# Design review: a nanobody against a Bacteroides BACON domain-containing protein

Target sequence, possibly a single domain of the protein: MKKISFIFMLFWAAGGILAGCDNTLDGSGTYEPLYLEVAVSDSLGNTYTGDSIVIPTDKNKIIFDISTNSGWRASRENKVGLNGWLSIPSKAAGGGDAVITSTVVANLTSKDKKVYYYILTTDSAVVRKIVIVQPHPSKQ

Starting nanobody (VHH), 116 residues: QVQLVESGGGLVRTGGSLRLSCAASGSIDGDTDFKWYRQAPGLQREWIATIGFGGGAYYASSVEGRFTGSRENEETVYLYLNNLEPEDTAVYYCEVLILRNLRSYWGQGTQVTVSS

The predicted pose of the binder on its target:
């Protein structure tokens, strides 16, 4: 019986067998490129663009609409002091299109709060890093 | 200023096992993904495993079920190579991706040779 492992030495891609050498450089034109798109919105009616978002000071739920042709992983930065403020992702991994969320506690402190949030293809070939800032309440 | 050192390679008979290590030194700030690759002579480098910042491990089909990755901490991971076959002969490389700044660092590789 032929070992399938010989075939896989020539092919690799995110979400299974990869073709070309995307892990070494773009393999020009031999495989569909991996894609990962993340649309960000919240439960308060806002939508966000870019890699750094500023969310309201209020209690909130951040919504990440994932579109991808791959498996994916998500994580909130693991840092002291973040527990109880902005939750880890509602789902830490999956395949294909998905919606995940993180809850956010209102910022009633005198300091802005900030965290890195990551959504990436399973093999880490495409990474979406989002900086989430929740300002302290402004003087009203 | 991150340096990676792979170790644990060597000569082993068909059906044997090895444990590869990848250790990063220097300033690591934030979460890391470690990726394992291998390159046999005359072939392109092949991704074989990712050990993610959450501790999960993901494998290419060619090695799934035989190779197992694990994370000791943010700076050190292992790759256990089981049921080795001659086609697994290659230089094995480790890459660390630091997610905070998206910079990658590579080790020099460790040779694995599987004899029949």
């Amino acid at each position: 019986m032929k070992k399938i492992s010989f075939i896989f030495m020539l092919f690799w891609a995110a979400g299974g067998i990869l073709a070309g050498c995307d892990n070494t450089l773009d393999g020009s034109g031999t495989y569909e490129p991996l894609y990962l798109e993340v649309a960000v919105s919240d439960s308060l009616g806002n939508t966000y663009t870019g890699d750094s978002i500023v969310i309201p000071t209020d209690k909130n739920k951040i919504i990440f609409d994932i579109s991808t042709n791959s498996g994916w992983r998500a994580s909130r930065e693991n840092k002291v002091g973040l527990n109880g403020w902005l939750s880890i992702p509602s789902k830490a991994a999956g395949g294909g299109d998905a919606v995940i969320t993180s809850t956010v506690v209102a910022n009633l402190t005198s300091k802005d709060k900030k965290v890195y949030y990551y959504i990436l293809t399973t093999d880490s070939a495409v990474v979406r890093k989002i900086v989430i800032v929740q300002p302290h309440p402004s003087k009203q | 200023q991150v340096q990676l050192v792979e170790s644990g390679g060597g000569l082993v008979r068909t059906g044997g096992s090895l444990r590869l290590s990848c250790a990063a030194s220097g300033s690591i700030d934030g979460d890391t993904d470690f990726k394992w690759y291998r390159q046999a002579p005359g072939l392109q480098r092949e991704w074989i495993a990712t050990i993610g910042f959450g501790g999960g491990a993901y494998y290419a089909s060619s090695v799934e079920g035989r190779f197992t990755g694990s994370r000791e901490n943010e700076e050190t991971v292992y790759l256990y190579l089981n049921n080795l076959e001659p086609e697994d002969t290659a230089v094995y490389y480790c890459e660390v991706l630091i997610l905070r700044n998206l910079r990658s660092y590579w080790g020099q590789g460790t040779q694995v040779t599987v004899s029949s």

The site lay across several target strands and their adjoining loops. On one side, binder D33 in CDR1 formed a salt bridge with target R73 and a hydrogen bond to target S124. The binder's framework W47 and CDR2 T50 rested against target D123, and its Y58 lay against target R73 and T122. Binder F53, also in CDR2, covered target S75 and L120.

CDR3 held the other side, placing L99 against target Y118 and L102 against target V127, while its R100 engaged target E77, Y116 and K129. Numbering runs sequentially along each chain and follows no antibody scheme. All structures and outcomes here were computed, and none was measured.

## 1. G54L

My read on G54L was that it probably made no real difference to predicted affinity. Neither glycine nor leucine at this CDR2 position kept a steady contact with the target, although the pose shifted. The added hydrophobic side chain apparently found nothing to cover, and the starting design was retained.

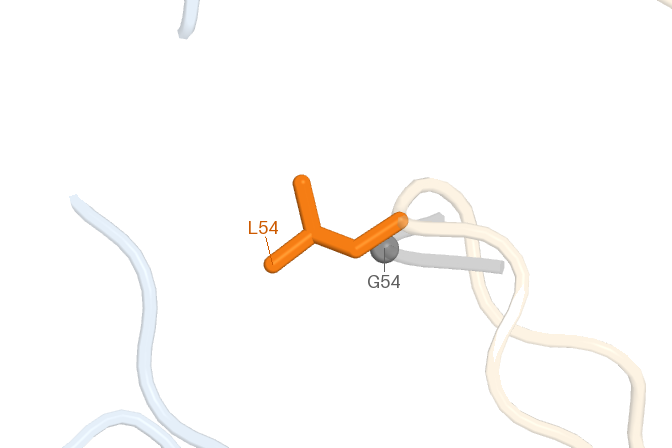
G54L, with no target residue near enough to draw; close-ups show the old side chain in gray, the new one in orange and any target residues in blue. Each close-up shows one of several predicted models, with close polar atoms joined by dashes; the text counts only contacts that most of the models share.

## 2. G52L

The binder was changed by G52L, and what followed was a large impairment of predicted binding. G52 in CDR2 had only grazed target R73, and with leucine there the complex could not be modelled with confidence. A plausible explanation was lack of room, since glycine allows a close approach and backbone angles that leucine does not. The replacement was dropped.

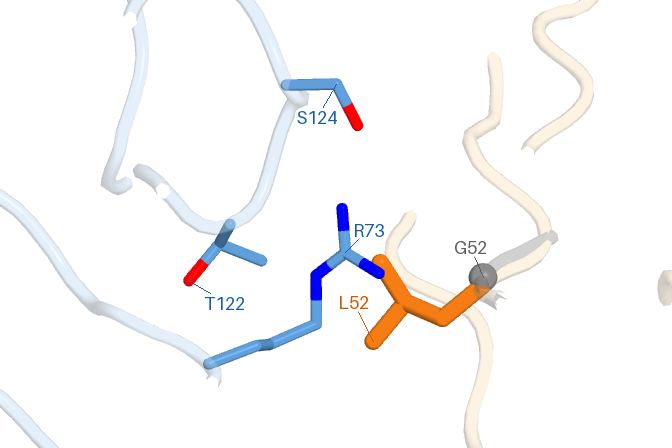
G52L laid onto the earlier pose, beside target R73, T122 and S124.

## 3. Y58N

The Y58N variant was expected to bind less tightly than the starting design. The CDR2 tyrosine had lain against target R73 and T122, whereas the asparagine variant had no reliable placement. An aromatic ring offers a broad face to an arginine side chain, and the smaller amide probably could not supply that surface. Y58 stayed.

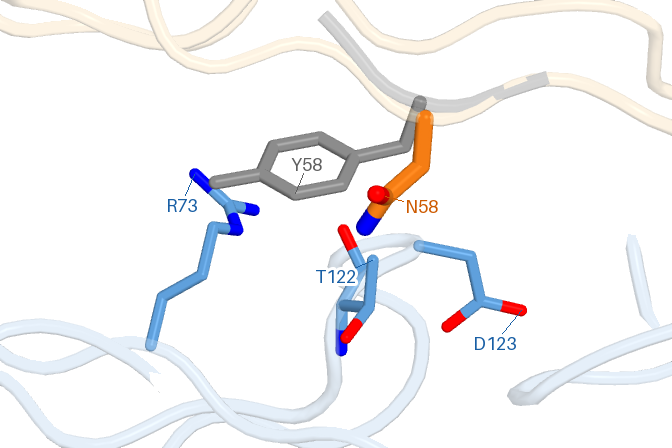
Y58N laid onto the earlier pose, with target R73, T122 and D123.

## 4. D31K/Y58E/R100W

Versus the starting design, D31K/Y58E/R100W was predicted to bind far worse, and it gave no dependable pose. Binder D31 in CDR1 had brushed target E77, N78 and Y118, and binder Y58 had covered target R73 and T122. Binder R100 had made a salt bridge to target E77, leaned on target Y116 and formed a backbone hydrogen bond with target K129.

The replacements reversed one charge, exchanged a ring for an acid and removed the cation from the salt bridge. Any of these could have hurt, and their effects could not be separated. None was carried forward.

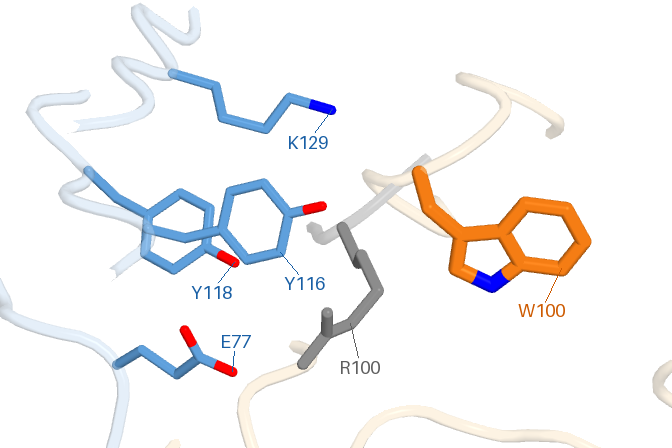
R100W laid onto the earlier pose, with target E77, Y116, Y118 and K129.

## 5. G56S

Edited by G56S, the binder was predicted to hold the target about as strongly as before. The pose moved, but this CDR2 position made no lasting target contact with either residue. A small hydroxyl group without a partner seemed to be tolerated and to add little. The starting design remained the best design so far.

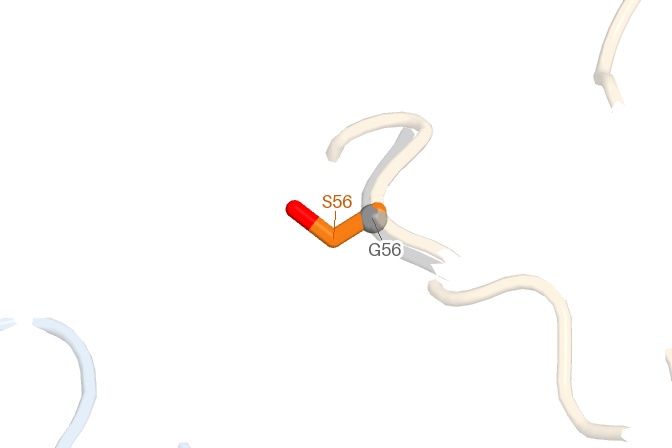
G56S with the old binder laid onto the new pose and no target residue close enough to draw.

## 6. F53Q

As for F53Q, the prediction was tighter binding. The CDR2 phenylalanine had covered target S75 and L120, while glutamine only skimmed target N78. In the shifted pose, binder D31 settled against target N78 and hydrogen-bonded to its backbone, and binder D33 lost its packing against target S124.

Since glutamine itself touched so little, the benefit was probably indirect: removing the ring may have let CDR1 sit more favorably. The F53Q variant became the best design so far.

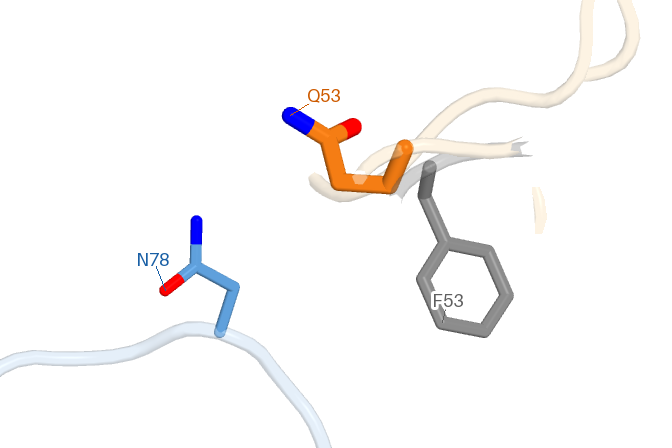
F53Q beside target N78, with the old binder laid onto the new pose.

## 7. R100A

I read R100A as a probable loss in predicted affinity against the F53Q design. Alanine at this CDR3 position still touched target Y116 and preserved the backbone hydrogen bond with target K129, but the salt bridge to target E77 disappeared and the pose shifted. That pointed to the arginine's long reach and positive charge as the useful features. R100 was kept.

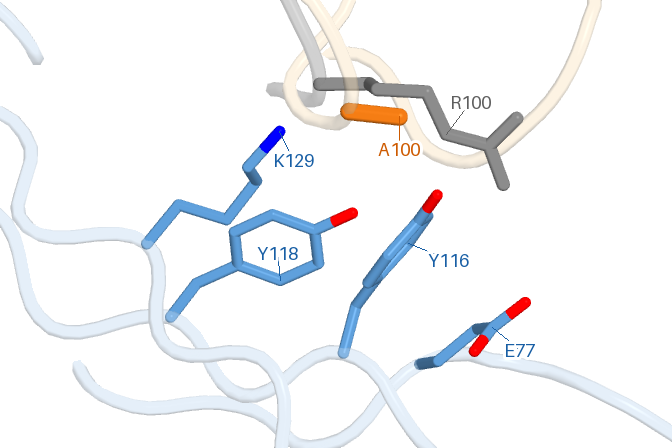
R100A with target E77, Y116, Y118 and K129.

## 8. T50N

The replacement T50N brought an enhancement of predicted binding. Threonine in CDR2 had made only glancing contact with target R73, T122, D123 and S124. Asparagine rested against target D123 and hydrogen-bonded both to its backbone and to target S124. As the pose adjusted, binder K35 exchanged simple packing against target S124 for a hydrogen bond.

The amide reaches farther than threonine's hydroxyl and carries separate donor and acceptor groups, which probably suited this polar loop. T50N/F53Q became the best design so far.

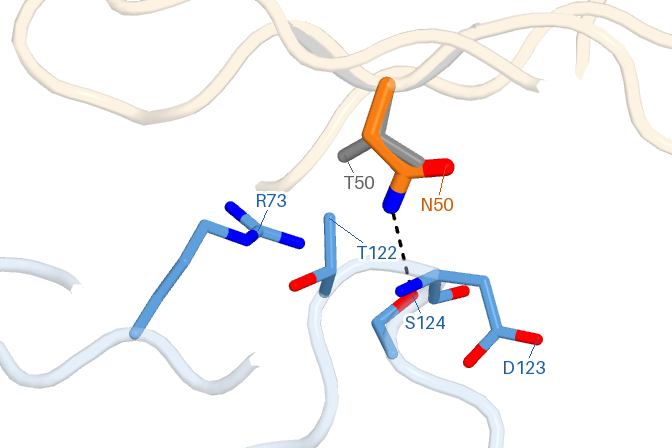
T50N with target R73, T122, D123 and S124, the old binder laid onto the new pose.

## 9. Q53F

The Q53F variant was expected to bind far less tightly than T50N/F53Q. The restored phenylalanine gave up glutamine's light touch on target N78 and returned to target S75 and L120. The pose shifted, and binder D31 lost its packing against target E77.

As in round 6, a ring seated on that patch went with poorer D31 contact, suggesting that its local packing came at a cost to CDR1. Q53 was retained.

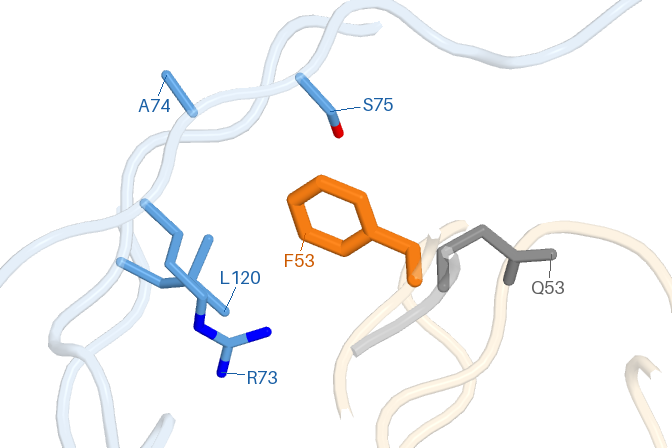
Q53F with target R73, A74, S75 and L120, the old binder laid onto the new pose.

## 10. N50H/R100G/L102M

Against the best design so far, N50H/R100G/L102M bound far worse in the prediction, and no trustworthy complex emerged. Histidine replaced the binder amide that had bonded to target D123 and S124. Glycine removed the side chain that had met target E77 and Y116, and flexible methionine replaced the leucine on target V127. With CDR2 and CDR3 disturbed together, no single replacement could be blamed, and the set was discarded.

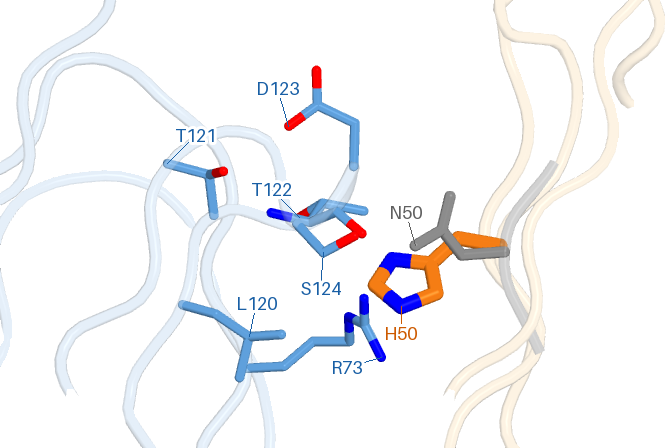
N50H laid onto the earlier pose, with target R73 and L120 through S124.

## 11. K35M

With K35M, the binder was predicted to hold the target much less strongly. The CDR1 lysine had donated hydrogen bonds to the backbone of target D123 and to target S124, and the methionine variant could not be placed reliably. Methionine is similarly long and unbranched but lacks the charged amino group, so polar bonding to this acidic loop probably mattered more than filling the space. K35 stayed.

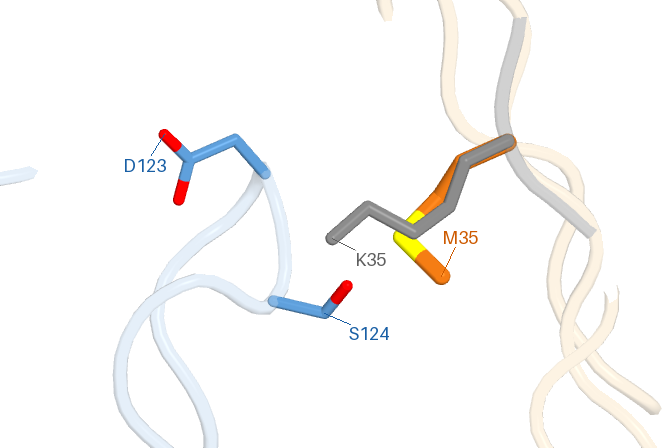
K35M laid onto the earlier pose, beside target D123 and S124.

## 12. R100G

For R100G alone, the prediction was much looser binding. The backbone hydrogen bond with target K129 survived, but the salt bridge to target E77 and the packing against target Y116 were both lost. The pose shifted, and binder N50 lost its bond to the backbone of target D123.

The penalty exceeded that of alanine in round 7, though the parent designs differed. Losing the remaining side-chain contact and making CDR3 more flexible may both have contributed. The replacement was rejected.

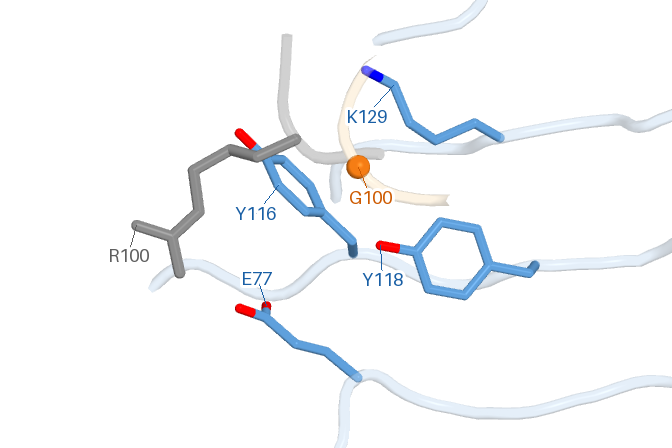
R100G with target E77, Y116, Y118 and K129.

## 13. D33Y

My reading of D33Y was a large loss in predicted affinity. The CDR1 aspartate had paired with target R73 and hydrogen-bonded to target S124, and tyrosine left the binding pose uncertain. A compact carboxylate suited a position between an arginine and a hydroxyl, where a bulky neutral ring would lose the charge pairing and might crowd the loop. D33 was kept.

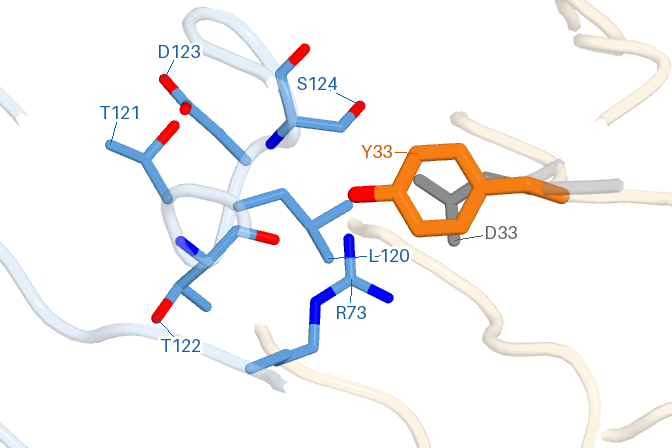
D33Y laid onto the earlier pose, with target R73 and L120 through S124.

## 14. L97E

Changing the binder by L97E led to a severe impairment of modelled binding. This CDR3 leucine had made only marginal contact with target S124 and V127, yet the variant had no convincing pose. Those contacts alone did not explain so large an effect. Burying a charge near the valine or disturbing CDR3's own packing were possible causes. T50N/F53Q remained the best design so far.

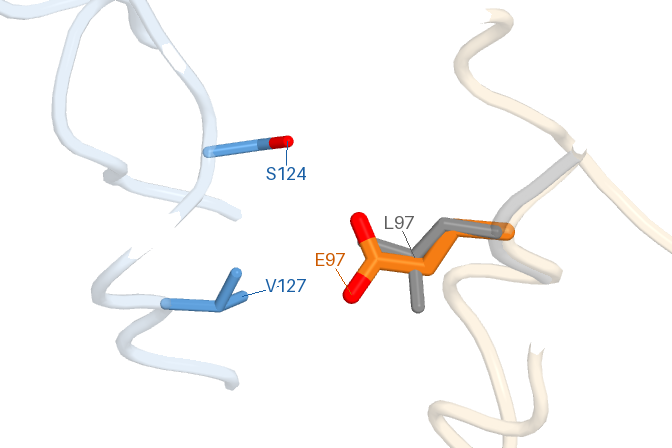
L97E laid onto the earlier pose, beside target S124 and V127.

## 15. T32P/Q53F/G54L

The T32P/Q53F/G54L variant was expected to bind more tightly than the best design so far. Binder position 32 in CDR1 had no steady target contact before or after. Where binder Q53 had merely brushed target N78, F53 now lay against target S75, E77, N78 and Y118. Binder L54 also reached target N78, giving a previously idle position a contact.

In the shifted pose, binder D31 gained packing and a hydrogen bond with target Y118, and binder L99 reached target V127. In exchange, binder D31 no longer rested on target N78, binder N50 lost its bond to the backbone of target D123, and binder Y58 left target A93.

Q53F alone had fared badly on this same parent, so T32P, G54L or both changed how the ring was accommodated. Proline may have stiffened CDR1, and leucine, neutral in round 1, may have supported the ring's new seat. Their shares were not separated, and all three replacements were carried forward.

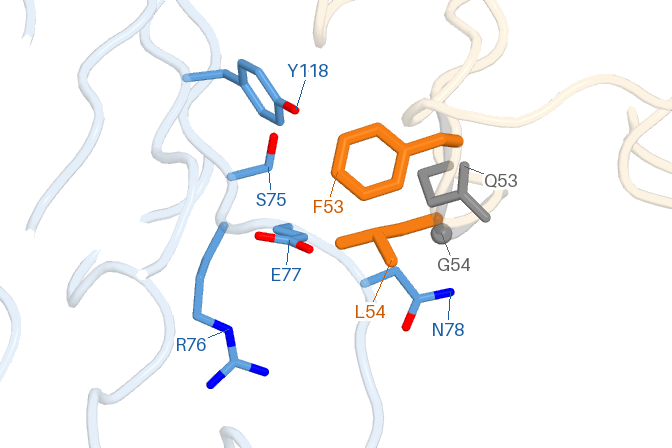
Q53F and G54L with target S75, R76, E77, N78 and Y118.

## 16. L99I

Versus the round 15 design, L99I was computed to bind far worse. The CDR3 leucine had fitted against target Y118 and V127, while the isoleucine variant yielded no reliable complex. The two residues match in size and are both hydrophobic, but isoleucine branches closer to the backbone. The position therefore seemed sensitive to shape, through either target fit or loop conformation. L99 stayed.

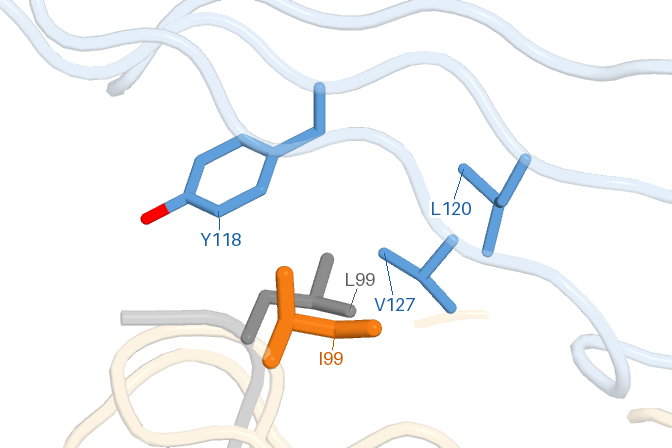
L99I with target Y118, L120 and V127.

## 17. K35Q/N50H/F53N

Once edited by K35Q/N50H/F53N, the binder was predicted to bind less strongly, and it adopted a different pose. Binder K35 had hydrogen-bonded to target D123 and S124, whereas Q35 leaned on target R73 and bonded to the backbone of target T122. Binder H50 touched target R73 and A93, without asparagine's contacts to target D123 and S124. Binder N53 traded the ring's broad packing for hydrogen bonds to target S75 and the backbone of target R76.

The new polar contacts apparently did not repay what was lost, although no replacement could be singled out. The set was not adopted.

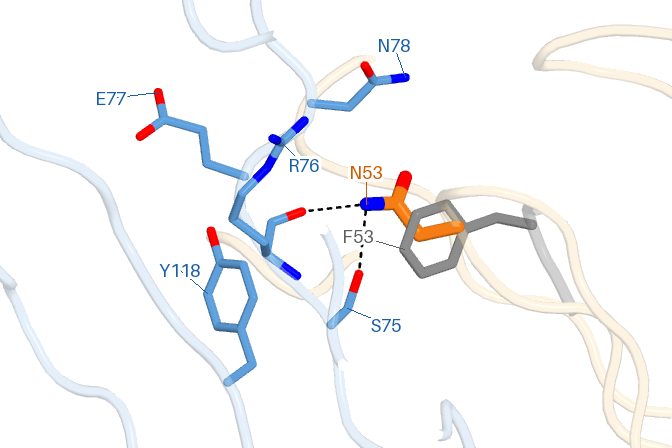
F53N with target S75, R76, E77, N78 and Y118.

## The final design

The best design overall came from round 15 and was predicted to bind far better than the start, with a confidently modelled interface. Because position 53 had returned to phenylalanine, its net replacements were T32P/T50N/G54L.

Final sequence: QVQLVESGGGLVRTGGSLRLSCAASGSIDGDPDFKWYRQAPGLQREWIANIGFLGGAYYASSVEGRFTGSRENEETVYLYLNNLEPEDTAVYYCEVLILRNLRSYWGQGTQVTVSS

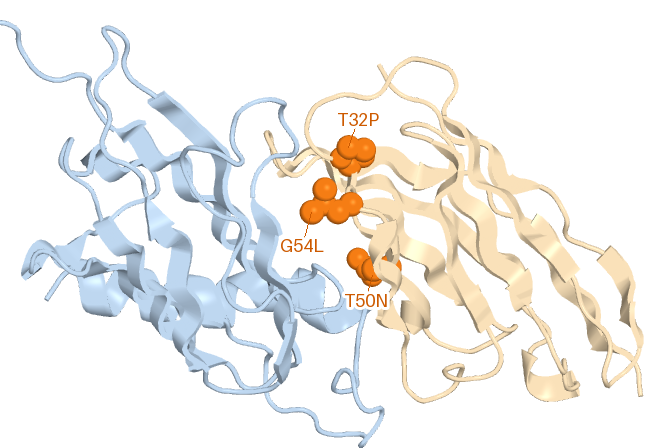
The whole final complex, with the target in pale blue, the binder in pale orange and the side chains that differ from the start as orange spheres.

## What this target wants from a binder

Around target R73 and the T122–S124 loop, the predictions favored specific polar partners flanked by aromatic rings. On the binder, that meant a short acid at 33, a lysine donating hydrogen bonds at 35 and an asparagine at 50. Binder Y58 supplied a broad face against target R73, and binder W47, which was never varied, covered target D123.

Across target Y116, Y118 and V127, they favored the binder's leucine at 99 and an arginine at 100 long enough to pair with target E77. Binder L102 added hydrophobic contact but was never tested alone. Near target N78 and Y118, the preferred arrangement combined binder D31 and F53 with P32 and L54. Without that last pair, glutamine did better at 53, so these positions were best judged together.

The predictions argued against bulk at binder 52, an acid at 97, branching near the backbone at 99, a small polar residue at 58 and removal of the charged side chains at 33, 35 or 100. Added contacts did not by themselves improve predicted binding, and each had to be weighed against what the resulting pose gave up elsewhere.